Biochemist: The target is single-stranded DNA-binding protein from Elizabethkingia, possibly just one domain of it: MEKTNRIYLSGEIIADVDFSCESCAIAWVKLETIDSFVDEAGEEYSTVQDHNLVAVGNIAEIFKNFLLKGMKIQVWGKLAYHSYKEGDKDLRHVSIHVEKVKY

The starting minibinder has 71 residues: MELEFFVDEAQLKGFIKLMSKKALKVDVKEEDDYEVIRFEYEKSVIYGYIYKLDDDEYEDYDYYLVVEEVN

Co-folded model of the target and the binder:
């Protein structure tokens, strides 16, 4: 059985690109997705989720200059989990390492 | 890594200027239906594929830009 780590998201950029250029260019993009369904009574429900997209190097520079709040984009990538410390606590967050974007 | 954008002429010029700033070498090749710009860096190469759009279909954009990074 093949092991895979692939994701696809279609959504809207909801914040300005967060960019850092210390030792290596890094860009974070916040993408909103909405899932909708209709129950038995015909009532519509939706779930809104925010996703953290990340890119590095030359791609991060492109993101900083070309991706804008309000843009609707398609994203392909992989899930990445990052551990860090805040005081004595070990914390973990998830991000999406971007492999392809279509606008 | 691949990026696909609809862009106007100003955005295309901005992209080329951005990618050229740190490039070691920039090569341009004209094909029948598109242009390819190759930006060479120390550890990677970026290709920009530039397709001119039909004005009838794409009022707000002039080009379709595909960006591919190869390490």
């Amino acid at each position: 059985m093949e092991k895979t780590n692939r994701i696809y998201l279609s959504g809207e950029i909801i914040a300005d690109v967060d960019f850092s250029c210390e030792s290596c260019a890094i860009a974070w993009v916040k993408l909103e997705t909405i899932d909708s369904f209709v129950d038995e009574a015909g009532e519509e429900y939706s779930t809104v989720q925010d996703h953290n997209l990340v890119a590095v190097g030359n791609i991060a520079e492109i993101f900083k200059n070309f991706l804008l709040k309000g843009m609707k984009i398609q994203v392909w990538g992989k899930l990445a989990y990052h551990s860090y410390k805040e005081g004595d606590k070990d914390l973990r967050h998830v991000s999406i390492h971007v492999e392809k974007v279509k606008y | 890594m691949e990026l696909e954008f609809f862009v106007d002429e100003a955005q295309l010029k901005g992209f080329i200027k951005l990618m050229s700033k740190k490039a070691l070498k920039v090569d341009v090749k004209e094909e029948d239906d598109y242009e390819v710009i190759r930006f060479e860096y120390e550890k990677s190469v970026i290709y920009g594929y530039i397709y001119k759009l039909d004005d009838d279909e794409y009022e707000d954009y002039d080009y379709y830009l595909v960006v591919e990074e190869v390490n």

Where do they meet?

Structural biologist: The binder's first strand pairs with the target's last, E99 to Y103, while its first helix lies against the target's helical stretch, N58 to F66. Every structure and binding outcome here is computed, not measured.

Biochemist: Binder F5 touches target I62, L67 and Y103, and binder L18 touches I62, N65 and F66. Is F5W/L18W predicted to compromise recognition?

Structural biologist: Yes, predicted recognition is compromised, and no reliable pose emerges. The tryptophans may crowd the interface, though either could be responsible.

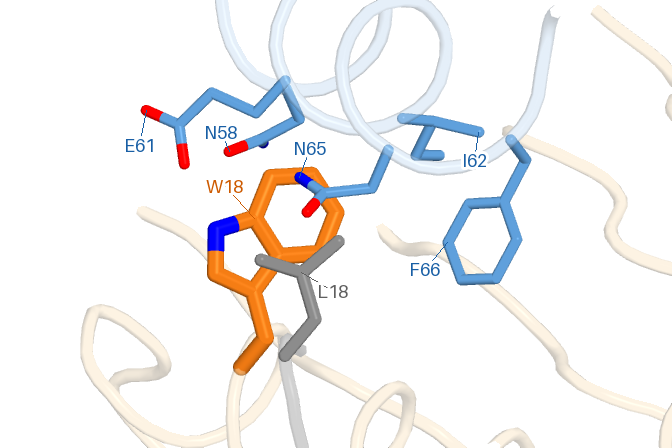
L18W near target N58, E61, I62, N65 and F66, with the old side chain gray, the new one orange and the target blue. In every panel, a dashed line is a polar contact in that particular model; some don't hold up in repeat predictions, and the text doesn't count them.

Biochemist: Binder E4 forms a salt bridge with target K100, while the binder's loop residue Y58 makes no lasting contact. How does E4I/Y58R fare against the baseline?

Structural biologist: It fares better in the prediction and becomes the baseline. I4 loses the bridge but keeps the backbone hydrogen bonds to target V101 and Y103, and R58 finds no steady partner. Isoleucine suits strands, but the contacts don't explain the gain.

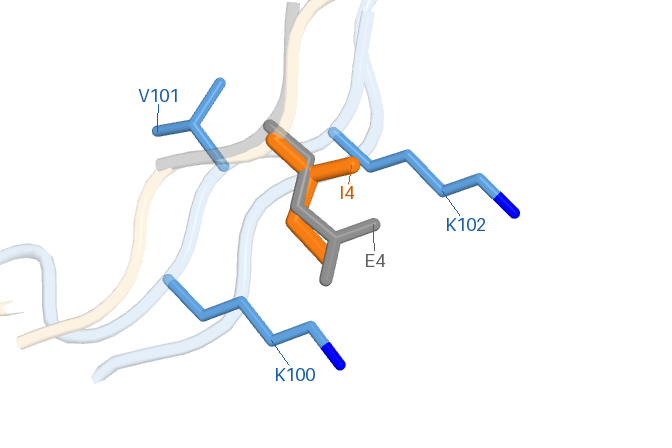
E4I beside target K100, V101 and K102.

Biochemist: Binder E2 pairs with target E99 and V101 through its backbone and bridges to K100; binder E69 rests on I59. Does E2D/E69Q improve modelled binding, or is it a liability?

Structural biologist: It's a predicted liability, with no dependable pose. Shortening one acid and neutralising another might weaken electrostatic attraction, but I can't separate their effects.

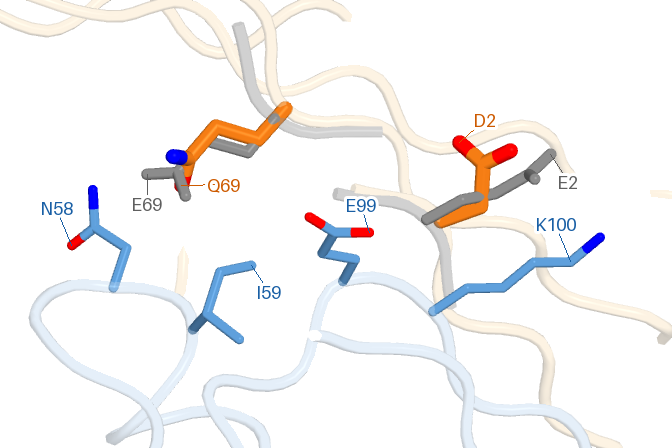
E2D and E69Q with target N58, I59, E99 and K100.

Biochemist: Binder Y41, in a loop, and I46, on a strand, both touch target N58. Is Y41F/I46L a weaker or stronger partner?

Structural biologist: Stronger, the prediction suggests, so both swaps carry forward. F41 stays against N58, while L46 only grazes N58 and I62. Binder E69 trades its I59 contact for a hydrogen bond to N58, and binder V7 reaches F66. Repacking around N58 may be what helps.

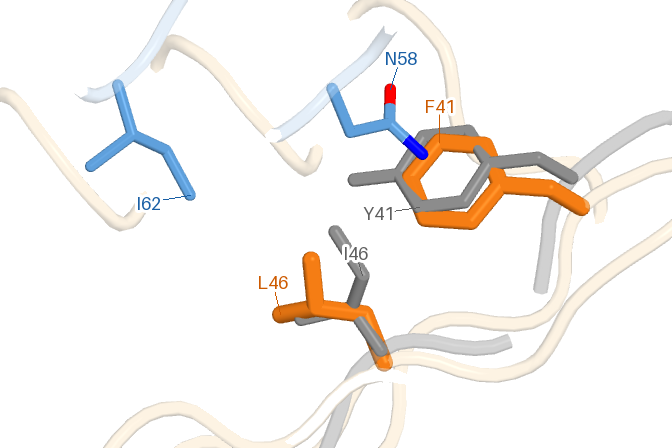
Y41F and I46L beside target N58 and I62.

Biochemist: F41Y/Y61L restores that hydroxyl beside target N58 and replaces binder Y61, which hydrogen-bonds to target Y103. Does it impair binding?

Structural biologist: No; predicted binding is left about intact, and the baseline stays. Y41 still rests on N58, while L61 loses hold of Y103. Apparently either ring serves at 41, and that hydrogen bond is dispensable.

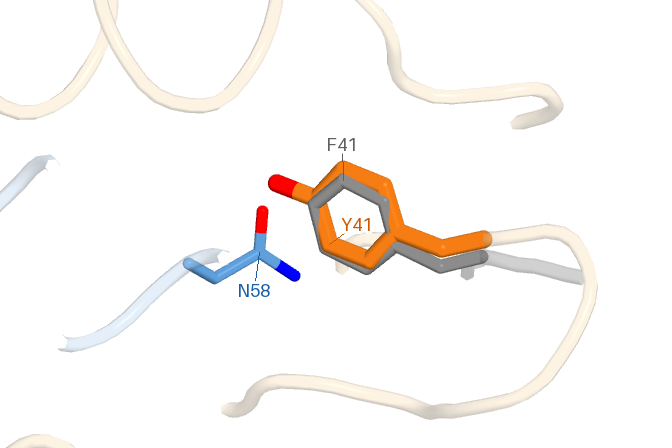
F41Y beside target N58.

Biochemist: Binder F15 lies on target I62 and F66, and the binder's loop residue S44 brushes N58. Categorise F15I/S44P by predicted affinity.

Structural biologist: Strongly affinity-reducing in the model, with no trustworthy pose. Short, branched isoleucine may cover that hydrophobic patch poorly, or proline may distort the loop.

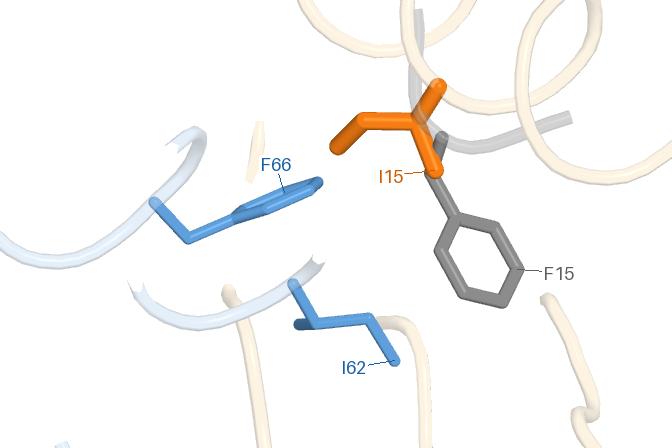
F15I, laid onto the earlier design's pose, with target I62 and F66.

Biochemist: E2A/F41L changes the binder's acid beside target K100 and its ring on N58. Is recognition compromised?

Structural biologist: Yes, predicted recognition suffers badly, and no convincing pose remains. Alanine cannot form a salt bridge and leucine lacks a flat face, so either loss could matter.

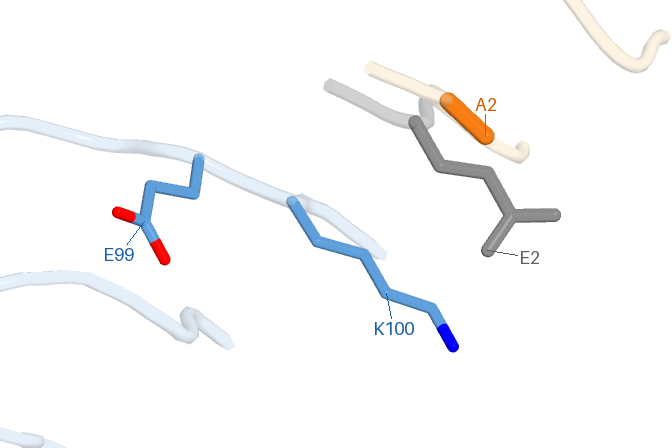
E2A beside target E99 and K100.

Biochemist: Binder I4 touches target K102, and binder F6 skims Y103. How does I4E/F6P compare with the baseline?

Structural biologist: It is predicted to fare better and becomes the baseline. E4 regains the K100 bridge and P6 settles against Y103, though binder Y61 loses its hydrogen bond there. Proline may fit because it lies just beyond the paired backbone. Either swap could supply the gain.

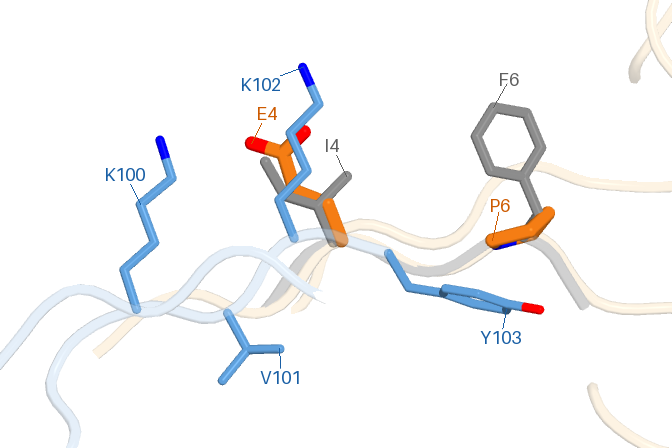
I4E and F6P with target K100, V101, K102 and Y103.

Biochemist: Binder V7 touches target F66, and binder R58 grazes Y103. Is V7A/R58F an improvement or a liability?

Structural biologist: A liability for predicted binding. Neither new residue keeps a steady contact, although binder M1 gains target F63. Alanine is probably too short to reach F66, but the lost arginine could also count.

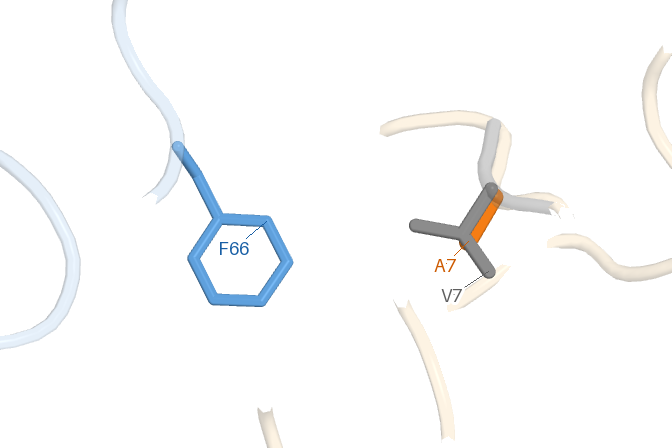
V7A near target F66.

Biochemist: Binder F5 now sits against target F66, L67 and Y103, and binder M19 against N58 and I62. Is F5V/M19A weaker or stronger?

Structural biologist: Much weaker, by prediction, with no reliable pose. Both side chains shrink, plausibly leaving gaps over the target's hydrophobic surface.

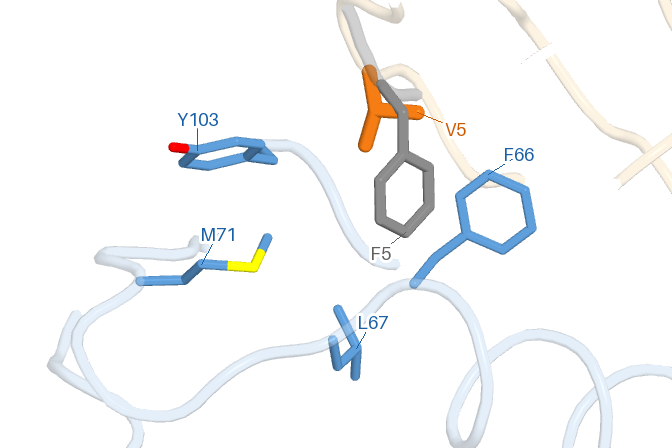
F5V, laid onto the earlier design's pose, with target F66, L67, M71 and Y103.

Biochemist: Binder E4 bridges to target K100 and touches K102, while binder Y61 now only brushes Y103. Does E4K/Y61F impair binding?

Structural biologist: Yes, modelled binding is severely impaired, and the pose is uncertain. Position 4 accepted uncharged isoleucine, so repulsion from the target's lysines is a likelier cause than the missing bridge alone. Y61F may contribute too.

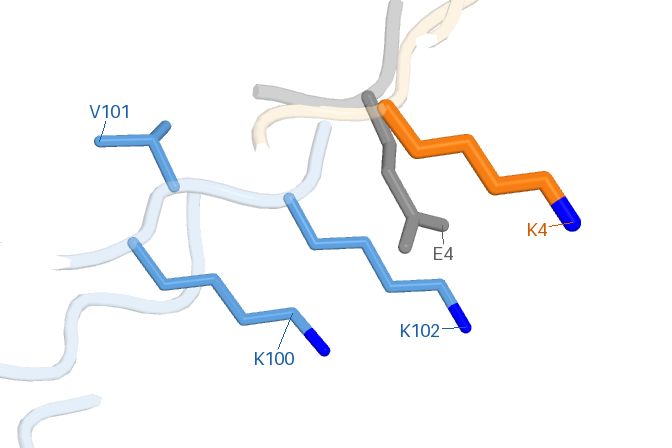
E4K, laid onto the earlier design's pose, with target K100, V101 and K102.

Biochemist: Binder E2 lies along target K100, and binder F41 on N58. How would you categorise E2D/F41L?

Structural biologist: Sharply affinity-reducing, as computed. D2 keeps the backbone pairing, but L41 hardly reaches N58, and binder F15, L18 and M19 lose contacts with target I62, N65 and N58 respectively. Losing the ring may unsettle the neighbouring helix.

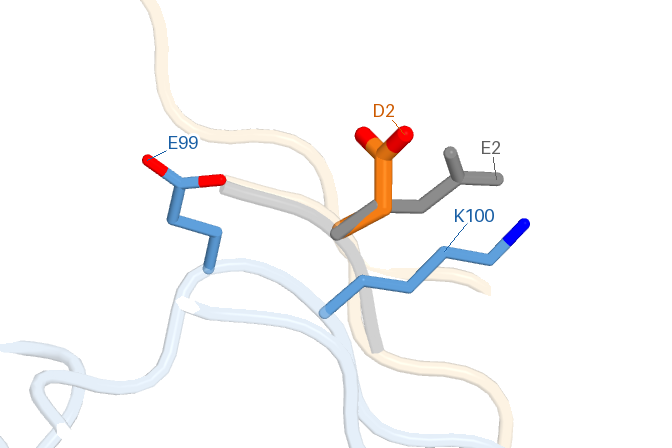
E2D beside target E99 and K100.

Biochemist: Binder L18 currently touches target E61 and N65, with F41 still on N58. Does L18N/F41H compromise recognition?

Structural biologist: Yes, heavily, in the prediction. H41 hydrogen-bonds to target N58, but N18 scarcely meets N65 and binder M19 leaves I62. A new polar bond apparently cannot replace the nonpolar packing.

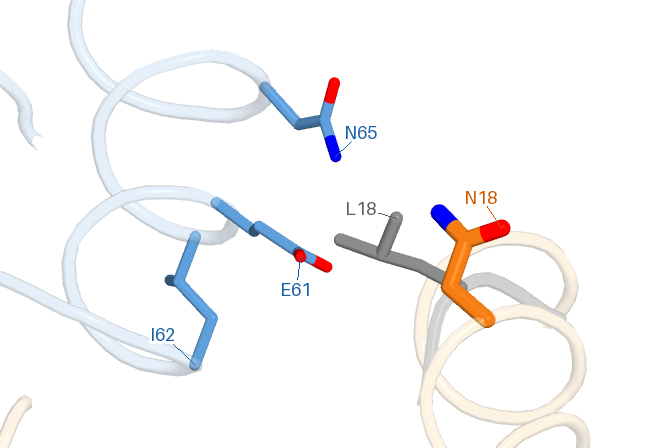
L18N with target E61, I62 and N65.

Biochemist: L18K/R58L changes that same binder leucine, along with the arginine grazing target Y103. How does this mutant fare?

Structural biologist: Far worse than the baseline, by prediction. K18 forms a salt bridge with target E61 but also approaches the positive K64. L58 has no lasting contact, and binder M19 again leaves I62. Repulsion and poorer packing may outweigh the bridge.

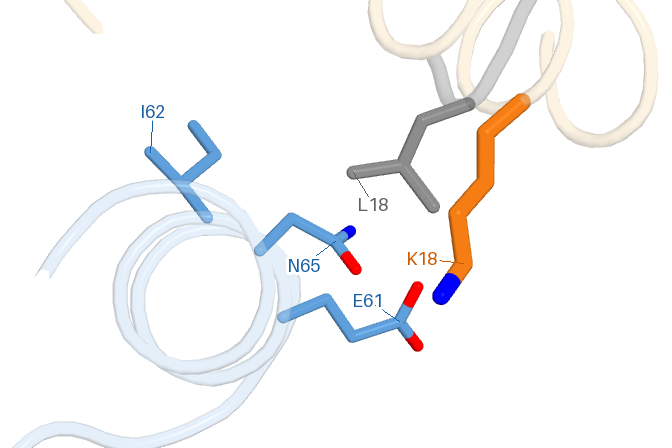
L18K with target E61, I62 and N65.

Biochemist: E2K/F41M again alters the binder residues against target K100 and N58. Improvement or liability?

Structural biologist: A large predicted liability. K2 preserves the backbone bonds but puts a positive charge beside K100. M41 only skims N58, and binder M19 loses it. Every non-aromatic residue at 41 has accompanied a large drop, though always alongside a swap at 2.

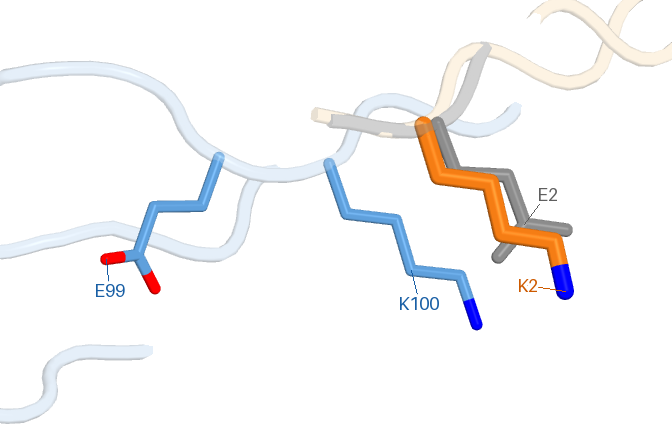
E2K beside target E99 and K100.

Biochemist: L18W/R58L revisits the binder's leucine on target E61 and N65 and its arginine near Y103. Weaker or stronger?

Structural biologist: Much weaker, it appears from the model. W18 touches E61, I62 and N65, but binder M19 loses both N58 and I62, and L58 stays unengaged. The bulky ring may prop the helices apart, although R58L is again a confounder.

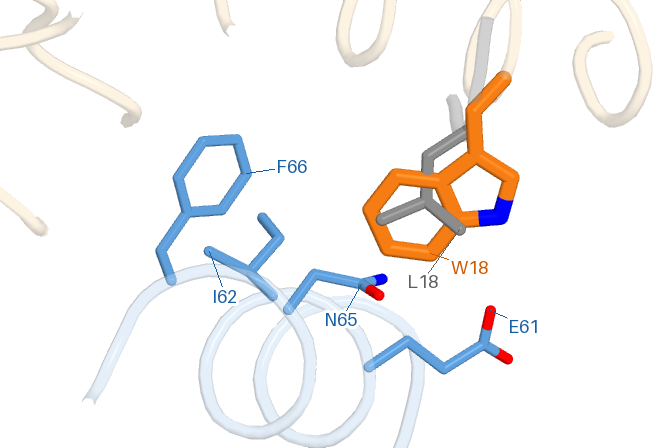
L18W with target E61, I62, N65 and F66.

Biochemist: Binder F5 touches target F66, L67 and Y103, whereas binder D8 and V26 make no lasting contact. Does F5M/D8T/V26I impair binding?

Structural biologist: No, it improves predicted binding and becomes the baseline. M5 keeps F66 and Y103, while T8 and I26 stay off the target. Binder L18 gains I62 and M1 gains F63, as binder L3 loses I59 and I62. Flexible methionine may let the helix settle, but the other swaps could act through the fold.

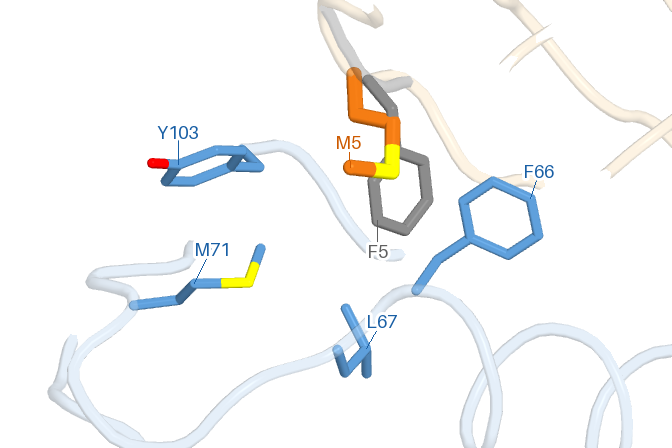
F5M with target F66, L67, M71 and Y103.

Biochemist: Binder D27 and V28, on the second strand, have no steady contact with the target. Categorise D27S/V28A.

Structural biologist: About affinity-neutral in the prediction, so the baseline stays. S27 and A28 also remain clear of the interface, which probably explains the tolerance.

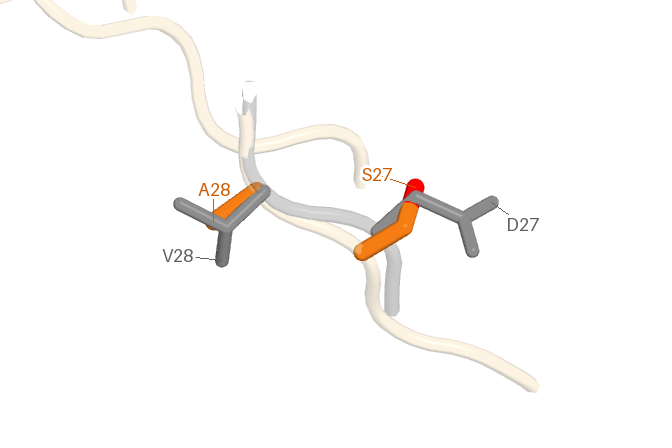
D27S and V28A, with no target residue close enough to be drawn.

Biochemist: Binder E2 bridges to target K100, and binder F15 covers I62 and F66. Does E2D/F15M compromise recognition?

Structural biologist: No, predicted recognition is essentially unaffected, and neither swap is kept. D2 loses the bridge but retains the backbone pairing, and M15 covers both of F15's partners. Aspartate is thus tolerable here, which casts suspicion on its earlier companions, E69Q and F41L, though the baseline has since changed.

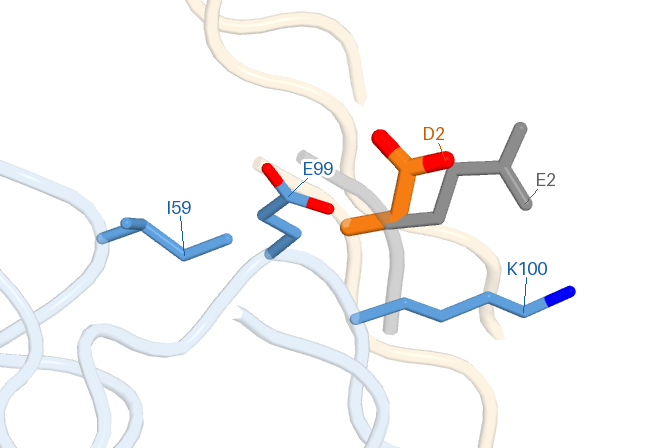
E2D with target I59, E99 and K100.

Biochemist: Which design is best overall?

Structural biologist: The one carrying F5M/F6P/D8T/V26I/Y41F/I46L/Y58R, with E4 restored. It is predicted to bind far better than the start, with a confidently modelled interface.

Its sequence is: MELEMPVTEAQLKGFIKLMSKKALKIDVKEEDDYEVIRFEFEKSVLYGYIYKLDDDEREDYDYYLVVEEVN

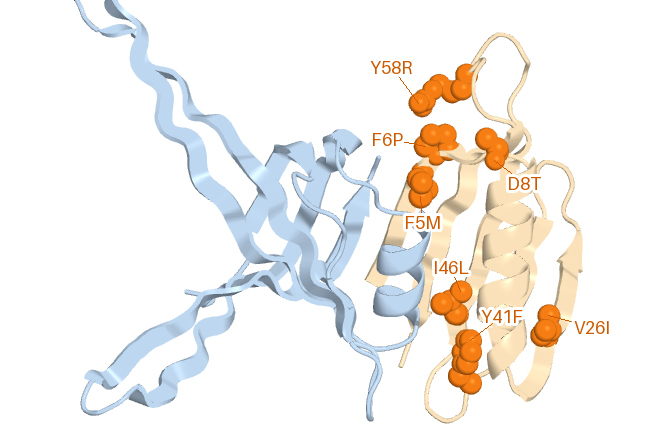
The final complex, target pale blue and binder pale orange, with side chains that differ from the start as orange spheres.

Biochemist: So what does this target want from a binder?

Structural biologist: The predictions favor an edge strand whose positions 2 and 4 pair with the backbone of target E99, V101 and Y103. Acidic side chains there suit K100, though neither salt bridge looks indispensable. Binder M1 and L3 supply nonpolar contact with target F63, and methionine at 5 and proline at 6 fit against Y103.

On the binder's helix, they favor hydrophobic residues over target I62 and its neighbours: phenylalanine or methionine at 15, leucine at 18 and methionine at 19, with K22 bridging to target E61. Target N58 is best met by phenylalanine or tyrosine at 41, with binder E69 offering a hydrogen bond.

They disfavor lysine at 2 or 4, tryptophan or valine at 5, isoleucine at 15, polar or bulky residues at 18, alanine at 19, and leucine, methionine or histidine at 41. Since swaps always came in combination, each of these preferences is an inference.